The target is a putative salivary lipocalin from Ixodes ricinus.

Target sequence: MLALACVVAALLTSCDARLSREKRKELEAKSHNNTWLLFSERHTYHLLYRSNENDSFYGGNAPCVHITSLRCYSSEMLTWNQLFFKRVEKYDLYTEKYIWAHMEKFRKNFAAYDKVTFEYHLPEISGEEDFLLLFTDYRTCFTLRRLADKVHQVWMIDTKNETGIHANCHSAYEGVFEDKTGSGVKTRYYIYNEAICK

Starting binder: MLEFFDSAEDRLFFLYRRVYKRNKKGVKNEEDRQEFLELLEELKENFPDFDFDSLIEDPRSDDPKENARNVFKVLKAIRSLAERYLRKQ

Modelled complex:
Amino acid sequence: MLALACVVAALLTSCDARLSREKRKELEAKSHNNTWLLFSERHTYHLLYRSNENDSFYGGNAPCVHITSLRCYSSEMLTWNQLFFKRVEKYDLYTEKYIWAHMEKFRKNFAAYDKVTFEYHLPEISGEEDFLLLFTDYRTCFTLRRLADKVHQVWMIDTKNETGIHANCHSAYEGVFEDKTGSGVKTRYYIYNEAICK
Amino acid sequence: MLEFFDSAEDRLFFLYRRVYKRNKKGVKNEEDRQEFLELLEELKENFPDFDFDSLIEDPRSDDPKENARNVFKVLKAIRSLAERYLRKQ
């Protein structure tokens, strides 16, 4: 089972911008806000909490928002992803959507790709949201700030265990890595709920 | 077979991005439509047991919205076929 799961993951990923493990570790050590390093590997990302109760991009107040990586295209700095959220609090039905994630530099002279854009790409529906990556440890969590309205979001990487994520993701949510306009007490509206999302 | 799935998904993905953008503008593109038809025939040759025709109502449509729907439906189908293939391994 474990060996089969590893083979399936390797065969389904198209992220072939092959960084050696050592080169990736070197780049991760240089920056905690590189969106390409974060999103170009195959992961599942679970939204833990955010600063707004209702978010139309994520199905309103739908719980159990998560993103699964499908493919990446390094020539375009782009990934293809599924976005899921539950339509009702019962765990047997998810709404499934598809999004592109496009990575780019937000600050002109900054070395890291610190911006990601999520875009719906269904023929009848459009919508996109721009985010600044405030912090990630690349292994357990990341924190985003939406550029349009400064909504903050904490996401877990490949885990549903909040106690195992890096403390700086919580600190970034509170504005530790921002100027004064980004800091302050924010309500945490939890989107992941173990009783519902399990 | 896995090389074929990777190639097919890439071709469909980039085709879909082009068709999607043109659909937002209401613009037709015959070259994109022909690329879809060619790819669809290649897929039928490689998956003769899959009924692509039931998936797509009008594969020759030049309506940008319907063309985008058709490409997207095929892209999802290929993703599903790839997942099934990998589970059998």

All structures and outcomes here are computed predictions, not experimental measurements.

True or false: R69K/L75F binds less tightly than the starting design, our first template? True, binding is predicted to weaken. In the template's third helix, Arg69 forms a salt bridge with target Glu124, and Leu75 rests against target Trp80. Lysine keeps the charge and phenylalanine adds bulk, but the variant cannot be placed reliably, so the cause stays open.

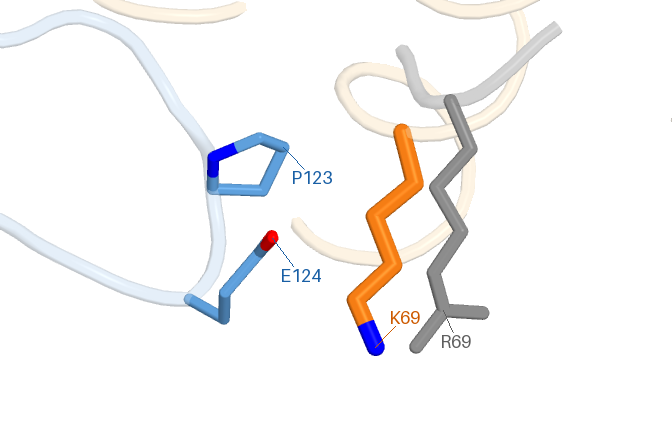
R69K near target Pro123 and Glu124, with the old side chain gray, the new one orange and the target's residues blue. Throughout, dashed lines are the polar contacts of just the one model drawn; the description keeps to bonds found in a majority of the models.

Is D6W/E9V/Y20I harmful or helpful? Very harmful, in the prediction. In the binder's first helix, Asp6 and Glu9 pair with target Arg71, while Tyr20 lies against target Trp100 and His121. Removing two charges and a ring together may cost too much, though no dependable structure emerges to show it.

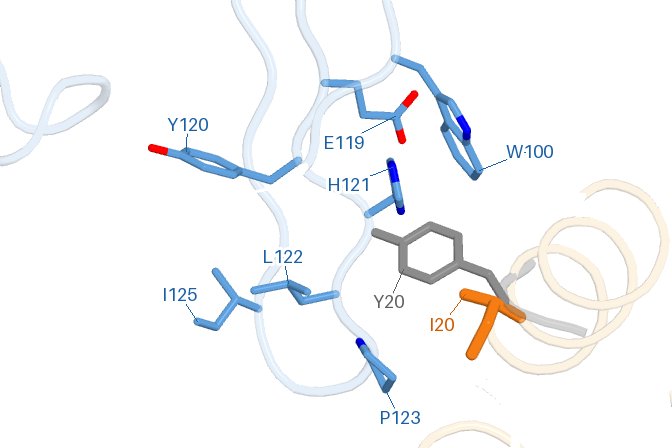
Y20I laid onto the earlier pose, near target Trp100, His121 and Pro123.

Does the binder do better with Y16H? Yes, predicted binding improves, and this becomes the template. The smaller histidine, in the first helix, gives up target Pro123 but keeps the packing on Trp100 and His121 and the hydrogen bond to the His121 backbone. Binder Lys21 and Lys24 gain salt bridges to target Glu119 and Glu128, so the compact ring may let the helix settle more favorably.

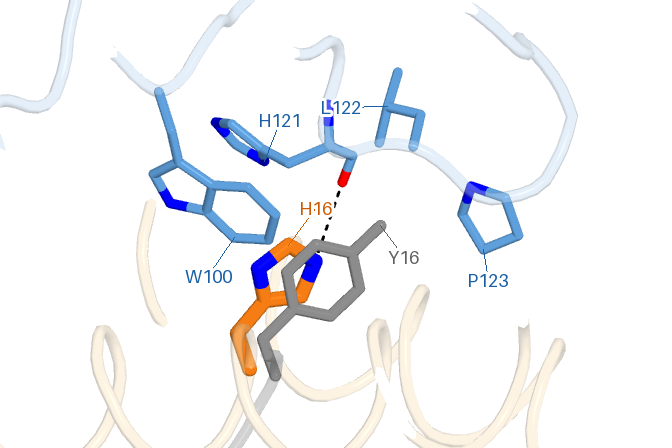
Y16H beside target Trp100, His121 and Pro123.

Were the binder to carry A68V/R79Y, how would it fare? Likely better than the template, so both substitutions carry forward. In the third helix, Val68 offers target Pro123 more nonpolar surface than alanine did. Tyr79 hydrogen-bonds to target Trp80, which arginine simply leaned on. Binder Phe72 also gains contact with Trp80, and Tyr20 with target Glu119. Either substitution could account for the gain.

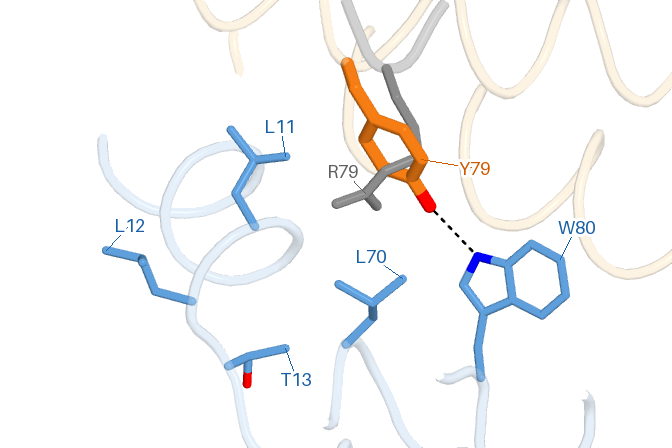
R79Y near target Leu70 and Trp80.

L2F/Y20V: keep or toss? Toss; predicted binding falls sharply. Binder Leu2 has no stable contact in this template, whereas Tyr20 spreads across target Trp100, Glu119 and the His121 to Pro123 loop, and hydrogen-bonds to Glu119. Valine has neither that reach nor a hydroxyl, making it the likelier cause, although the variant's placement is uncertain.

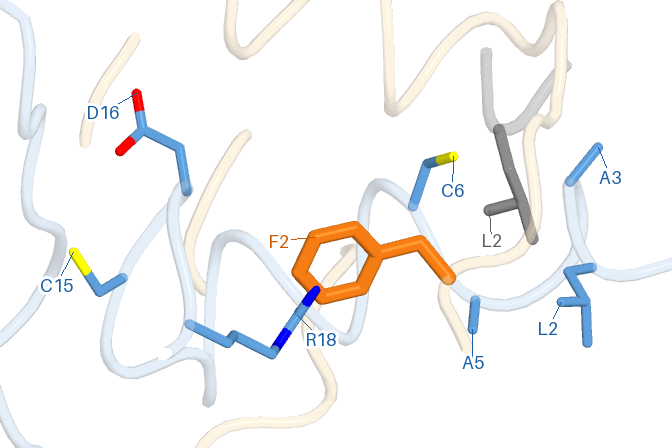
L2F laid onto the earlier pose, near target Leu2, Ala3 and Cys6.

True or false: F5V/Y79M binds less tightly than the template? True, and by a wide predicted margin. Binder position 5 makes no lasting contact either way. Met79 still touches target Trp80 but loses tyrosine's hydrogen bond, and binder Glu9 stops packing on target Arg71. Nonpolar contact alone may be insufficient at 79.

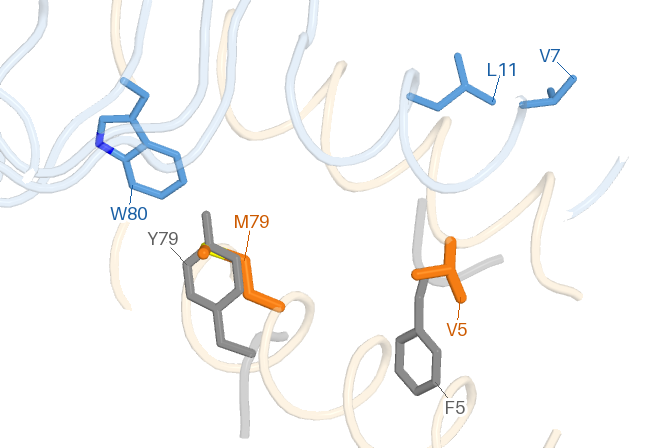
Y79M and F5V with target Val7, Leu11 and Trp80.

Does H16L/L86F harm or help the complex? The prediction is substantial harm. Leu16 keeps contact with target Trp100 but loses His121, and its side chain cannot hydrogen-bond. Near the binder's far end, Phe86 drops the contact leucine had with target Leu11. The binder shifts, gaining a salt bridge from Lys21 to target Glu128 but breaking the links from Asp6 to target Arg71 and from Tyr20 to target Glu119.

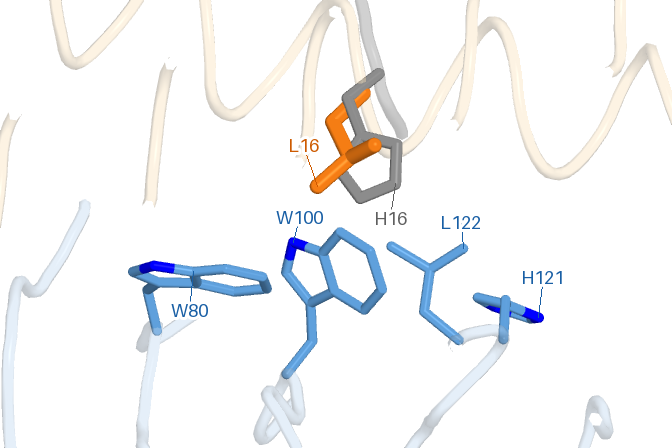
H16L near target Trp100 and His121.

Is binding better with D6F/Y20F/V68D? No, it is predicted to be much worse. Phe6 trades the salt bridge with target Arg71 for packing on Ala10, Leu11 and Leu12. Phe20 loses the hydrogen bond to target Glu119 and the contacts with Leu122 and Pro123. Asp68 only grazes Pro123, a poor partner for a charge. Hydrogen bonds from binder Asp10 to target Tyr73 and from His16 to target His121 also vanish.

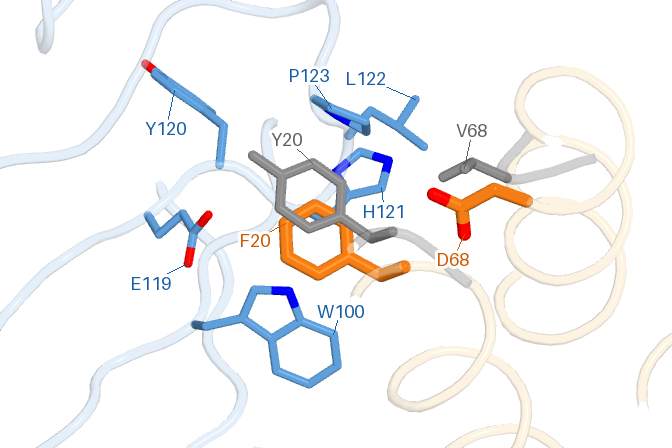
Y20F and V68D beside target Glu119, His121 and Pro123.

How would a binder carrying L2F/F5P/F13L fare? Likely on par with the template, which stays. Binder positions 2 and 5 make no consistent contact before or after. Phe13 nestles among target Tyr73, Leu78, Trp80 and Trp100, while the smaller Leu13 reaches only Tyr73 and Trp100. The binder sits differently here, so the tie is weak evidence that the ring is dispensable.

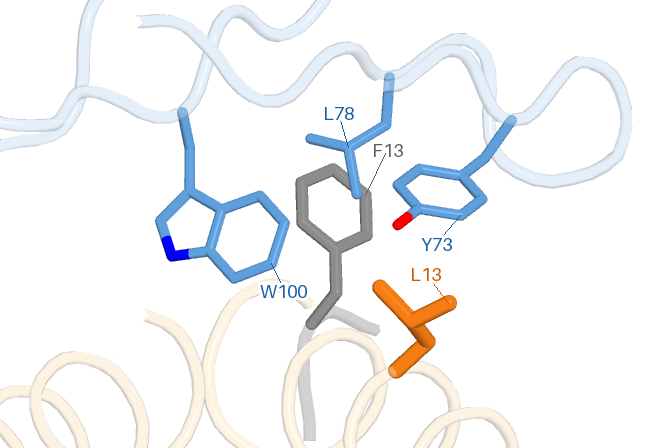
F13L near target Tyr73, Leu78 and Trp100, with the old binder laid onto the new pose.

Keep or toss L2F/N23S/K65R? Toss; expected binding is far weaker. Binder Asn23 and Lys65 both touch target Pro123, while Leu2 has no regular partner. Shortening one of those side chains and broadening the other might disturb the fit around that loop, but there is no trustworthy pose to check.

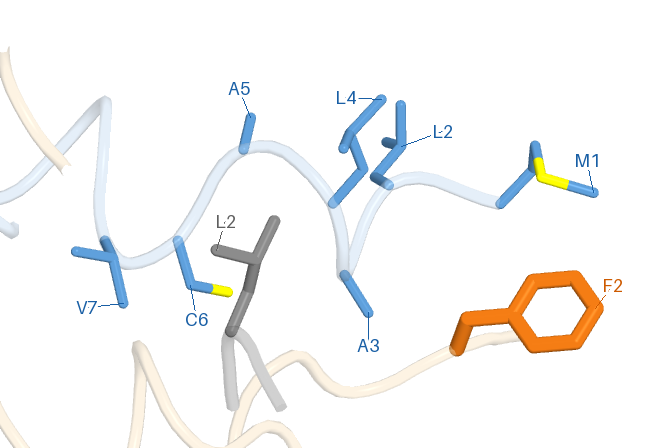
L2F laid onto the earlier pose, near target Met1 through Val7.

True or false: F5M/E9V/R17K binds less tightly than the template? False; it is predicted to bind more tightly and becomes the template. Met5, like phenylalanine, has no steady partner. Val9 packs against target Arg71 without the salt bridge, and Lys17 keeps target Leu78 and Trp100 while losing its bridge to Glu119. Binder Tyr20 switches its hydrogen bond from Glu119 to the backbone of target Tyr120, and Tyr79 gains one to the backbone of target Leu70. These bonds may outweigh the lost charge pairs, though no single substitution can take the credit.

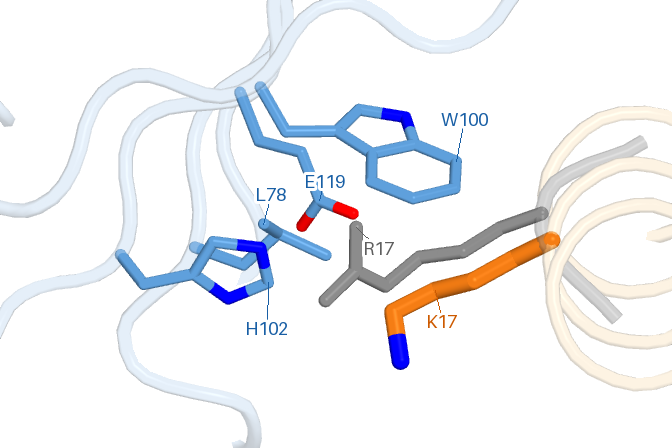
R17K near target Leu78, Trp100 and Glu119.

Is D6S/S80K harmful or helpful? Neither; it is predicted to be roughly neutral and is not adopted. Ser6 hydrogen-bonds to target Arg71 without aspartate's salt bridge. Lys80, replacing a serine with no stable contact, just brushes target Glu96 and Tyr98.

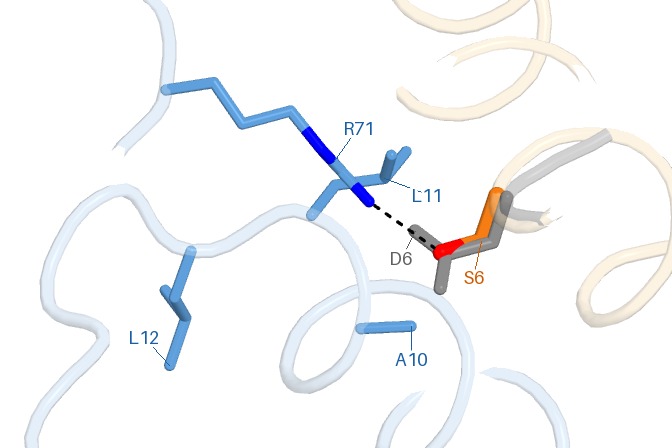
D6S near target Leu11 and Arg71.

Does D6S/L43I improve binding? No, the prediction is about the same, and the template stands. Position 43, in the binder's second helix, stays off the target with either side chain. Ser6 again hydrogen-bonds to target Arg71, suggesting that a small polar group can stand in for the charge.

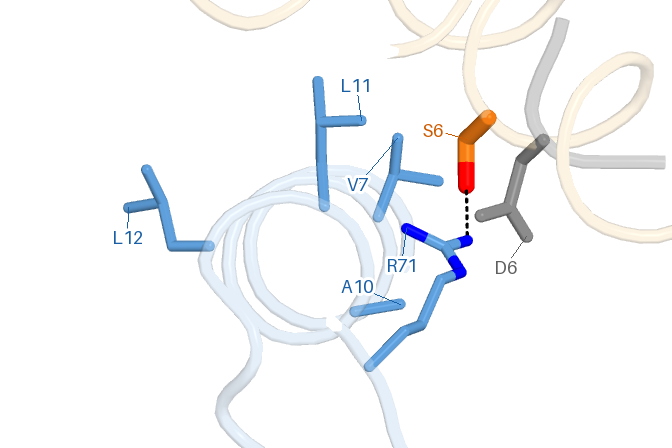
D6S with target Ala10, Leu11, Leu12 and Arg71.

Were the binder to carry H16Y/K17R/S80E, how would it compare? Likely far worse than the template. Restored Tyr16 touches target Trp100 and still hydrogen-bonds to His121, but restored Arg17 loses Trp100, and Glu80 finds no partner. The salt bridge from binder Lys21 to target Glu119 disappears, as does Phe72's contact with target Trp80. The result fits the earlier preference for histidine at 16 without isolating it.

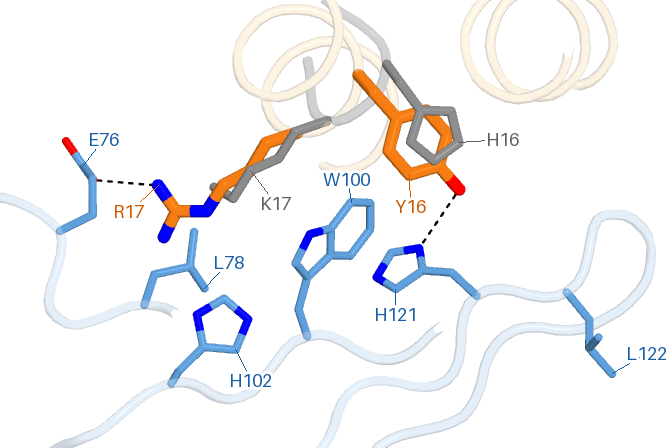
H16Y and K17R near target Leu78, Trp100 and His121.

L2Q: keep or toss? Toss; computed binding drops steeply. At the binder's tip, leucine only skims target Val8, and glutamine only skims target Cys6. Farther away, binder Phe72 loses target Trp80 and Tyr79 loses its hydrogen bond to target Leu70. The faint contacts at position 2 do not explain so large an effect.

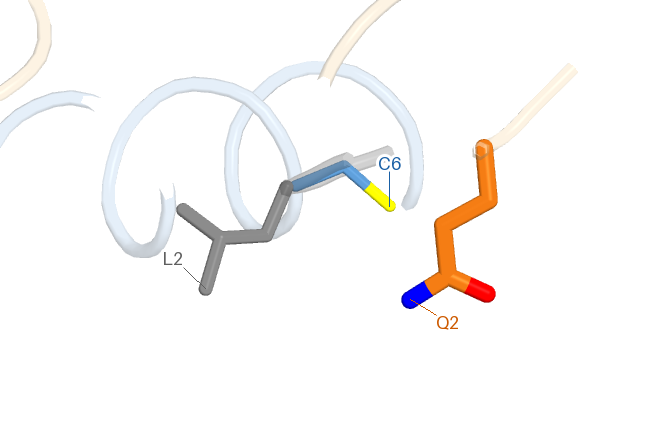
L2Q near target Cys6, with the old binder laid onto the new pose.

True or false: F14W/Y79K binds less tightly than the template? True, much less tightly in the prediction. Trp14 keeps phenylalanine's contacts with target Tyr73 and Glu76 and adds Leu78. Lys79 touches target Leu70 and Tyr98 but loses Trp80 and the backbone hydrogen bond, and other contacts rearrange. As with methionine, losing tyrosine's ring and hydroxyl is a plausible cause.

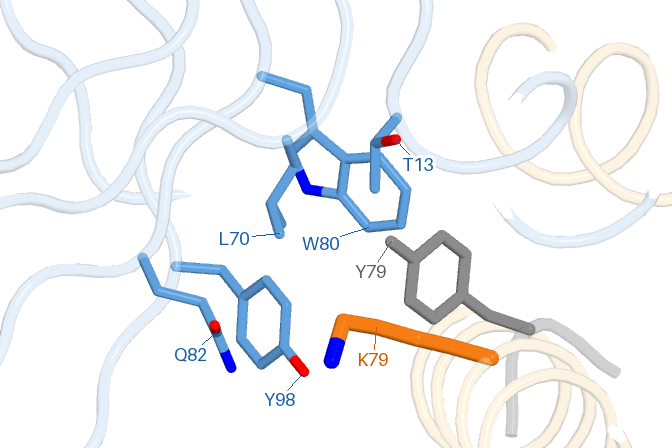
Y79K near target Leu70, Trp80 and Tyr98.

Does R33K harm or help? Neither; predicted binding is about unchanged, and the template is retained. This swap keeps a positive charge in the binder's second helix, where neither side chain engages the target.

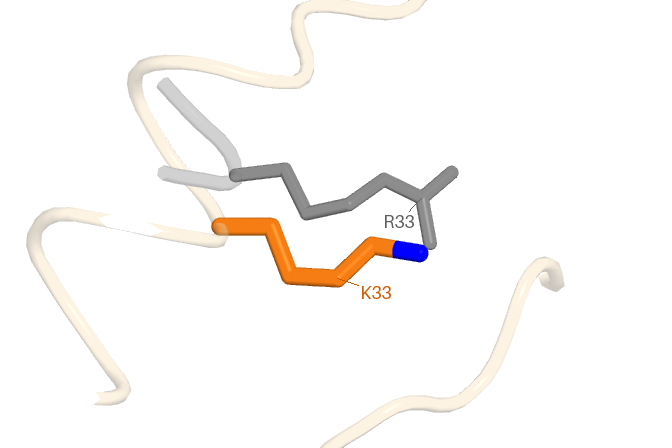
R33K, with no target residue close enough to draw.

Does the binder do better with F13L/Y20R/K65R? No, it is predicted to do far worse. Leu13 loses target Leu78 and Trp100, while Arg65 touches target Pro123 as lysine did. Arg20 keeps the bond to the target's Tyr120 backbone and pairs with Glu119, but gives up His121 and Leu122. Binder Lys21 loses its own bridge to Glu119, so the new charge pair may merely replace an old one at the expense of aromatic packing.

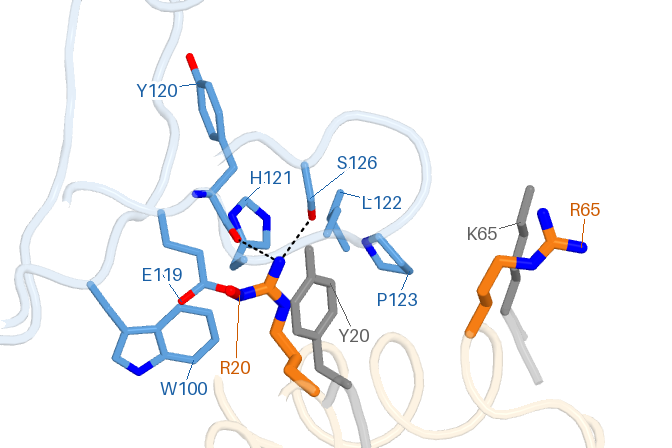
Y20R and K65R near target Trp100, Glu119, His121 and Pro123.

The best design carries F5M/E9V/Y16H/R17K/A68V/R79Y. It is predicted to bind far better than the start, with a confidently modelled interface.

Final binder: MLEFMDSAVDRLFFLHKRVYKRNKKGVKNEEDRQEFLELLEELKENFPDFDFDSLIEDPRSDDPKENVRNVFKVLKAIYSLAERYLRKQ

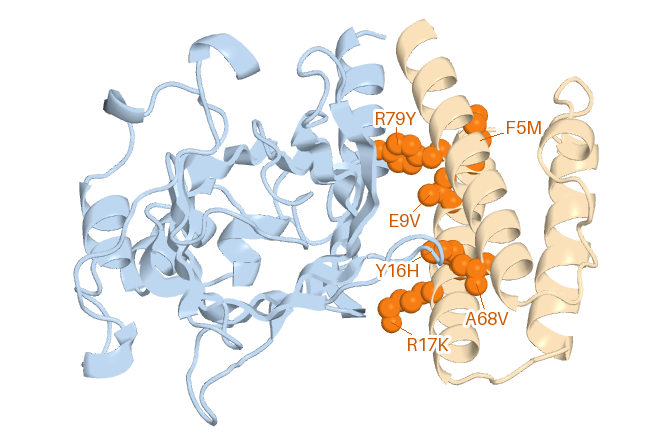
The final complex, with the target pale blue, the binder pale orange and side chains that differ from the start as orange spheres.

The predictions favor a binder whose first and third helices cover the target's Tyr73, Leu78, Trp80, Tyr98 and Trp100 with aromatic and nonpolar groups, notably Phe13, Phe14, Phe72 and Leu75. They favor rings that also hydrogen-bond to the target's backbone: His16 to His121, Tyr20 to Tyr120 and Tyr79 to Leu70. Histidine at 16 is the only gain shown by a lone substitution. Every replacement of Tyr20 or Tyr79 fares much worse, though always alongside other changes.

Around that core, the favored design puts a small nonpolar Val68 against target Pro123, Lys17 across target Leu78 and Trp100, and Leu86 on target Val8 and Leu12. Binder Asp10, Lys21 and Arg69 pair with target Arg71, Glu119 and Glu124, respectively. Not every salt bridge seems necessary, since serine serves at 6 and valine at 9. The predictions argue against glutamine at 2 and, less directly, against bulky aromatics at 6, a negative charge at 68, and giving up the hydrogen-bonding rings at 16, 20 and 79.